Researcher: The target is a bacterial 8-oxo-dGTP diphosphatase: MKKQTPVKVVAAVIEKDGKVLIAKRRQGDILAGKWEFPGGKIDSGETAEEALKRELHEELDIETEVQDFICSSRYDYEHLSVELLAYRVLHISGDITPHVHDEVRWVLLDDLCAYDFPAANEEIVRRLSSCLDV

The starting binder is a nanobody, numbered sequentially along its chain: DVQLVESGGGVVQPGGSLRLSCVASGYSVSETVNGWYRQAPGKEREKVAHIYTDGSTDYADSAKGRFTISRDESKNTVYLQMNSLRPEDTAAYYCRAVFEPVSLEYWGQGTLVTVSS

Modeller: All structures and binding outcomes here are computed predictions, not assay measurements.

Researcher: The first design changes the binder's E to D at position 31 in CDR1 and S to A at position 103 in CDR3. E31 packs against target Y77 and hydrogen-bonds to E78's backbone, near its negative charge; S103 grazes R25, L31, E36 and P118. Does predicted affinity rise or fall?

Modeller: It rises, making this the running best. D31 keeps Y77 but leaves E78, possibly easing repulsion, while A103 drops P118. Binder Y37 gains hydrogen bonds to the target backbone at G28 and I30. Neither mutation is isolated here.

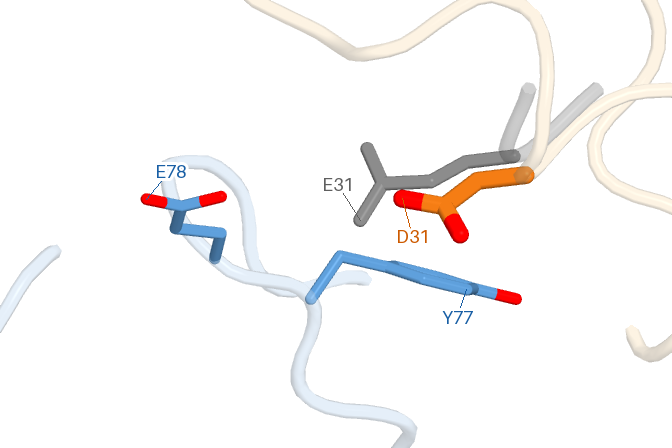
E to D at position 31 beside Y77 and E78, with the old side chain gray, the new orange and target residues blue. These views use one predicted model apiece and draw its polar contacts as dashes; the text counts only contacts that most of the models share.

Researcher: Next come Y to H at position 27 and R to V at position 96. CDR1's Y27 brushes target L80; CDR3's R96 touches I30 and forms a salt bridge with D29, near positive R25. Characterise the outcome.

Modeller: Predicted binding improves, and both carry forward. H27 brushes target H79 and L80, and V96 keeps I30. Binder E105 now pairs with R25, so removing a nearby positive charge may outweigh the lost bridge, though H27 could contribute.

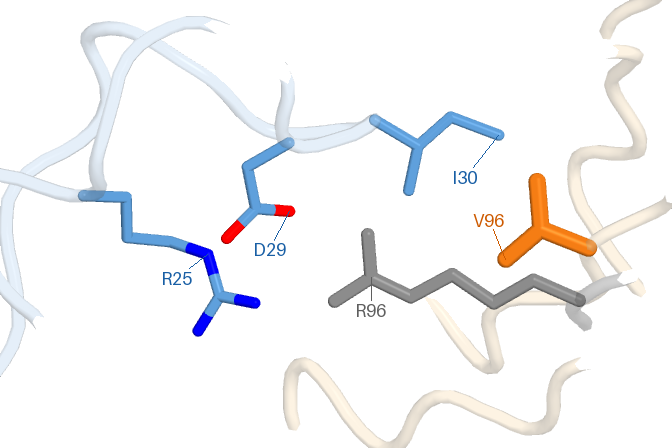
R to V at position 96, with target R25, D29 and I30.

Researcher: Now CDR3 takes V to W at position 102 and Y to Q at position 106. V102 rests on target Y75, V82 and L84; Y106 skims V7 and K41. Summarise the consequence.

Modeller: Predicted binding is greatly reduced. W102 trades target L84 for Y77 and A120, and Q106 makes no lasting contact. Binder P101 loses Y75 and L104 loses V9, suggesting that tryptophan's bulk displaces the loop, though losing Y106 may also matter.

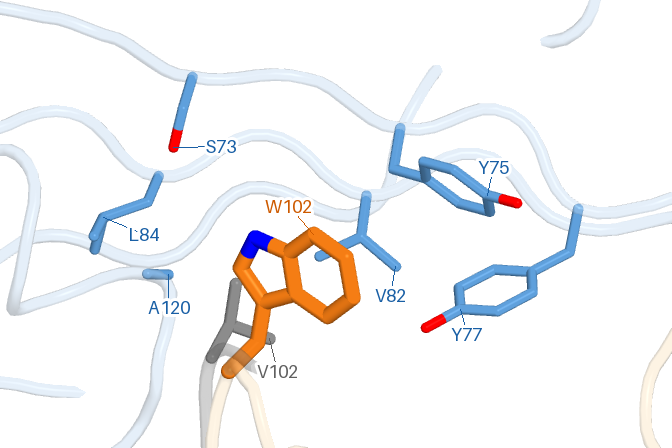
V to W at position 102, with target Y75, Y77, V82, L84 and A120.

Researcher: CDR1's V33 packs against target I30. Should V to A at position 33 be avoided?

Modeller: No, it boosts predicted binding and joins the running best. A33 only grazes I30, but binder Y52 now packs against that residue and hydrogen-bonds to its backbone. The smaller side chain probably makes room for this arrangement.

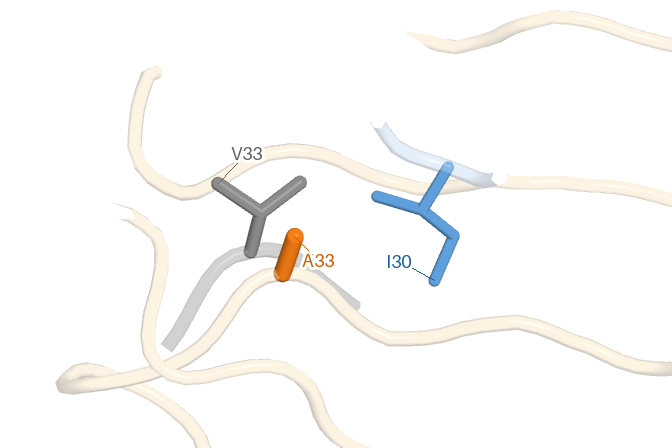
V to A at position 33, with target I30.

Researcher: Consider P to E at position 101 with A to S at position 103. P101 lies against target Y75 and shares a backbone hydrogen bond with A120; A103 brushes R25, L31 and E36. Is this an upgrade?

Modeller: No, it's a predicted sideways move, so the running best stands. E101 adds hydrogen bonds to target Y77 and A119's backbone, and S103 brushes P118. Binder V102 loses L84, perhaps offsetting those gains.

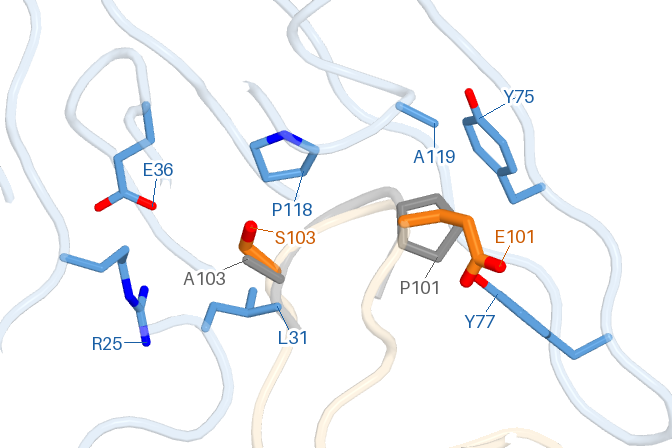
P to E at position 101 and A to S at position 103, with target R25, Y75, Y77, P118 and A119.

Researcher: Take H to Y at position 27 and P to D at position 101. H27 skims target H79 and L80; P101 meets Y75 and A120. Could these cost some grip?

Modeller: No, the modelled grip stays about as before, and neither is kept. Y27 grazes only target H79. D101 retains both partners and adds A119, while binder V102 again loses L84. Proline's ring seems dispensable here.

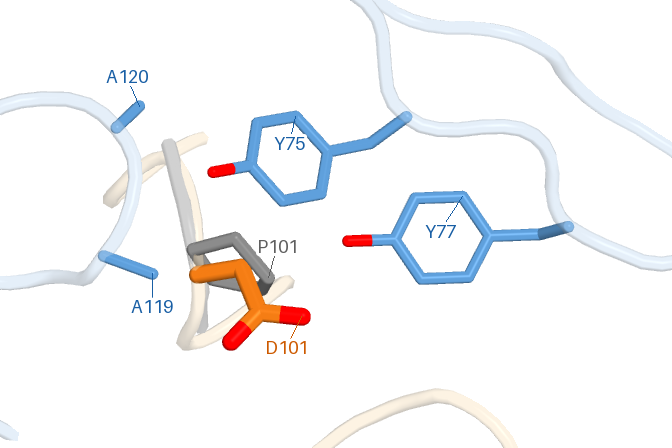
P to D at position 101, with target Y75, Y77, A119 and A120.

Researcher: Next are D to Y at position 31 and, in CDR2, Y to K at position 52. D31 touches target Y77; Y52 packs against I30 and bonds to its backbone. Is affinity predicted to rise or fall?

Modeller: Neither, so the running best stays. Y31 still meets Y77, and K52 keeps the I30 packing without the hydrogen bond. Lysine's long carbon chain may stand in for the ring.

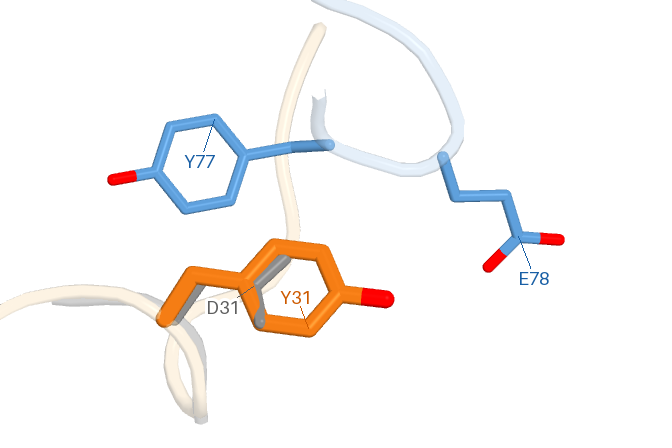
D to Y at position 31, with target Y77 and E78.

Researcher: Characterise H to L at position 27 with F to I at position 99. H27 brushes target H79 and L80, while CDR3's F99 packs against Y77 and L80.

Modeller: Predicted binding is essentially unchanged, and neither carries forward. L27 skims L80 alone. I99 keeps both partners and adds V82, suggesting this hydrophobic patch doesn't require an aromatic ring.

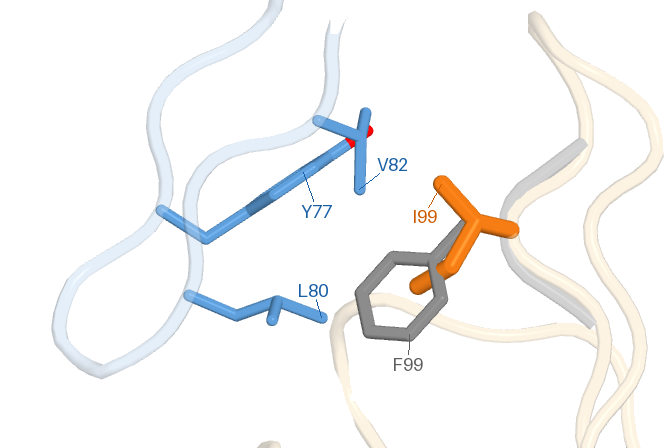
F to I at position 99, with target Y77, L80 and V82.

Researcher: Now V to Y at position 98 accompanies P to G at position 101. V98 sits against target I30 and L31; P101 meets Y75 and A120. What is the consequence?

Modeller: Computed binding is sharply reduced. Y98 adds packing and a hydrogen bond with target R25, but G101 loses Y75, binder V102 loses L84, and Y52 loses its bond to I30. Tyrosine's bulk or glycine's flexibility could be responsible.

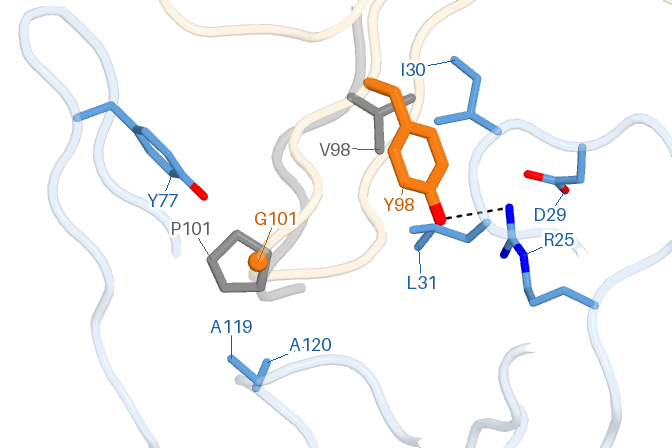
V to Y at position 98 and P to G at position 101, with target R25, I30, L31, A119 and A120.

Researcher: A103 lightly touches target R25, L31 and E36. Should A to S at position 103, alone, be avoided?

Modeller: Not necessarily; it's predicted to be neutral, and alanine stays. S103 adds only a faint touch on P118. Either small residue fits, which suggests the first design owed its gain more to D31.

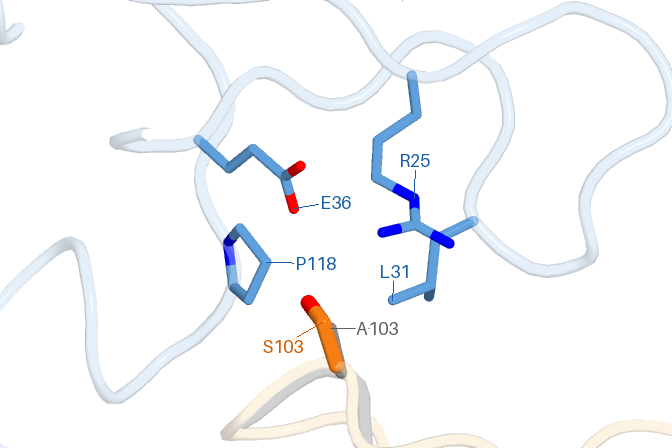
A to S at position 103, with target R25, L31, E36 and P118.

Researcher: Is P to E at position 101 an upgrade by itself, given P101's contacts with target Y75 and A120?

Modeller: No, it's predicted to be level, and proline stays. E101 again adds hydrogen bonds to Y77 and A119. However, binder V102 leaves L84 and D31 approaches the negative E78, so gains and losses may cancel.

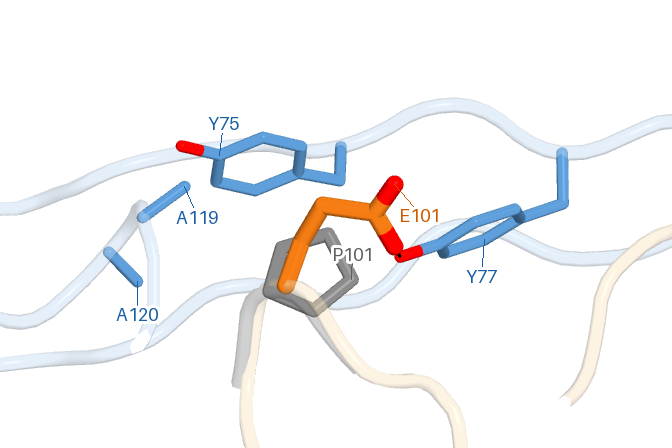
P to E at position 101, with target Y75, Y77, A119 and A120.

Researcher: CDR1 takes D to Y at position 31 and N to F at position 34. D31 packs against target Y77, and N34 grazes I30. Could the grip suffer?

Modeller: Yes, the predicted grip loosens. Y31 keeps Y77 and F34 still only grazes I30, while binder Y52's hydrogen bond shifts from I30 to target L31. Y31 is tolerated alongside K52, making F34 the likelier cause, though it isn't isolated.

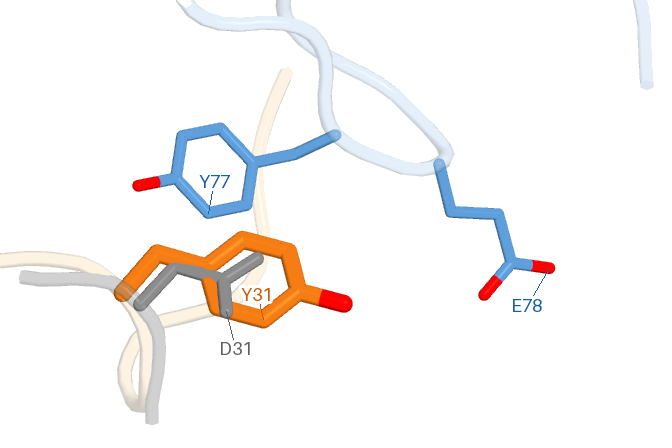
D to Y at position 31, with target Y77 and E78.

Researcher: In CDR3, take E to K at position 100 and L to I at position 104. E100 rests on target L31; L104 on V7, V9 and K41. Does the design gain or lose affinity?

Modeller: It is predicted to lose a great deal. K100 keeps L31, I104 exchanges V7 for V82, and binder Y52 loses its bond to I30. The charge reversal or isoleucine's different branching might be poorly suited, but the contacts don't settle it.

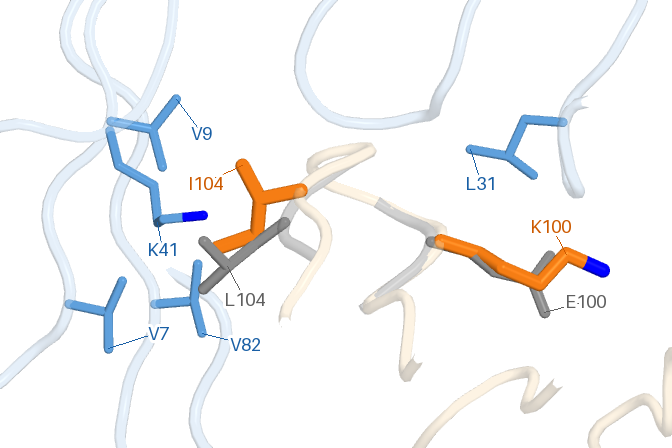
E to K at position 100 and L to I at position 104, with target V7, V9, L31, K41 and V82.

Researcher: Characterise Y to H at position 52 with F to S at position 99. Y52 packs and hydrogen-bonds at target I30; F99 lies against Y77 and L80.

Modeller: Predicted binding is severely impaired. H52 merely brushes I30, and S99 merely brushes V82. Packing disappears at two hydrophobic sites, plausibly because these smaller, more polar side chains cannot cover them.

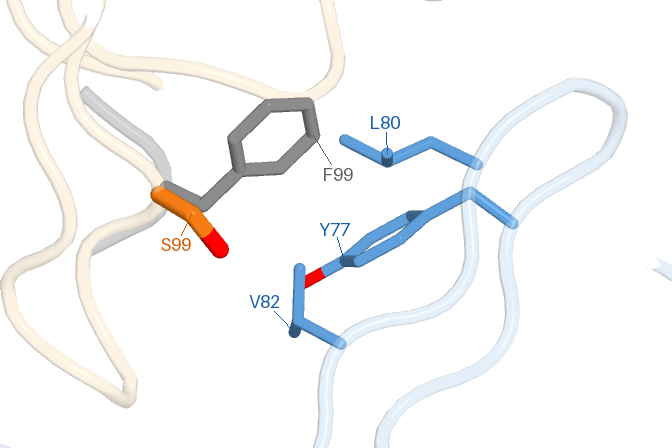
F to S at position 99, with target Y77, L80 and V82.

Researcher: Next are G to I at position 35 and L to A at position 104. CDR1's G35 skims target I30; L104 packs against V7, V9 and K41. Summarise the effect.

Modeller: Modelled binding is much reduced. I35 packs against I30, but binder H50 and Y52 lose their hold there, suggesting crowding. A104 only grazes V9 and K41, probably leaving that surface underfilled. Either change could account for the drop.

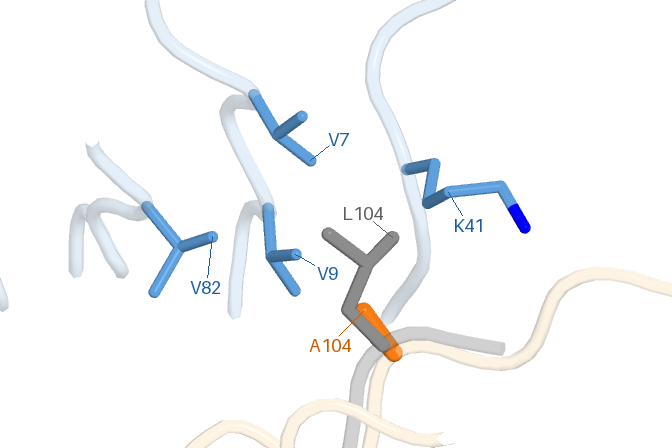
L to A at position 104, with target V7, V9, K41 and V82.

Researcher: Should F to V at position 99 with P to E at position 101 be avoided? F99 touches target Y77 and L80; P101 meets Y75 and A120.

Modeller: Not necessarily; the prediction is neutral, and the running best stands. V99 keeps Y77 and swaps L80 for V82, while binder H27 settles against L80, perhaps compensating. E101 adds A119 packing and a hydrogen bond to Y77.

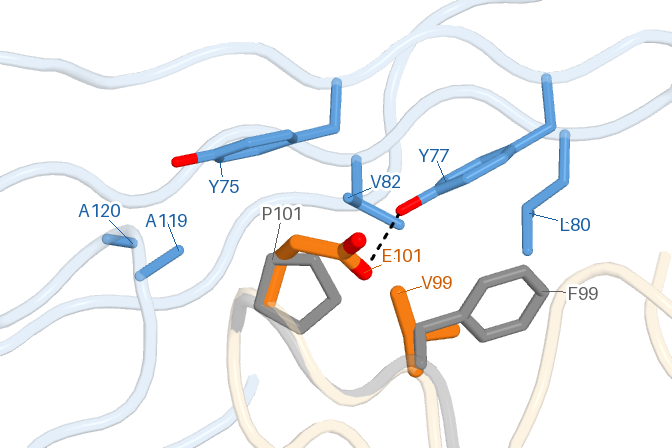
F to V at position 99 and P to E at position 101, with target Y75, Y77, L80, V82, A119 and A120.

Researcher: Is G to M at position 35 with P to G at position 101 an upgrade? G35 brushes target I30; P101 contacts Y75 and A120.

Modeller: No, it's a large predicted downgrade. M35 packs against I30 while binder H50 and Y52 lose it, as with I35, again suggesting crowding. G101 bonds to the backbone of A119 and A120 but loses Y75, so both mutations remain suspects.

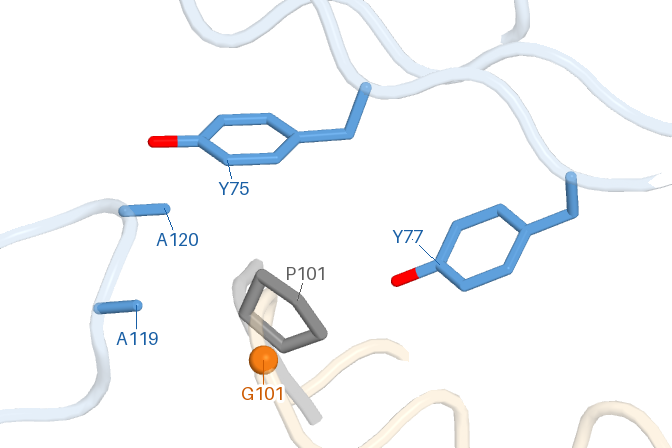
P to G at position 101, with target Y75, Y77, A119 and A120.

Researcher: Which design is best overall?

Modeller: The fourth, carrying H27, D31, A33, V96 and A103. It is predicted to bind far better than the start, with a confidently modelled interface: DVQLVESGGGVVQPGGSLRLSCVASGHSVSDTANGWYRQAPGKEREKVAHIYTDGSTDYADSAKGRFTISRDESKNTVYLQMNSLRPEDTAAYYCVAVFEPVALEYWGQGTLVTVSS

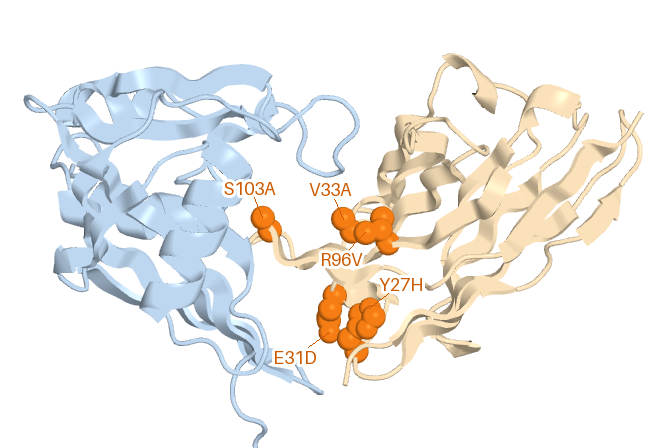
The final complex, with the target pale blue, the binder pale orange and side chains that differ from the start as orange spheres.

Researcher: What does this target want from a binder?

Modeller: The predictions favor enclosing target I30 with binder H50, Y52, V96 and V98, while Y37, H50 and Y52 hydrogen-bond to that loop's backbone. Small residues at binder positions 33 and 35 appear to leave the necessary room. Neutral V96 accompanies a salt bridge between binder E105 and target R25.

They also favor hydrophobic CDR3 side chains: F, I or V at 99 against target Y77, compact V102 against Y75, V82 and L84, and L104 against V7, V9 and K41. Binder position 101 accepts P, D or E, each retaining Y75 and the A120 backbone bond. Positions 27, 31 and 103 allow some variety.

The predictions disfavor designs with added bulk at binder positions 34, 35, 98 or 102, serine at 99, lysine at 100, glycine at 101, or a replacement for L104. All of those come in pairs of mutations, so individual blame remains uncertain.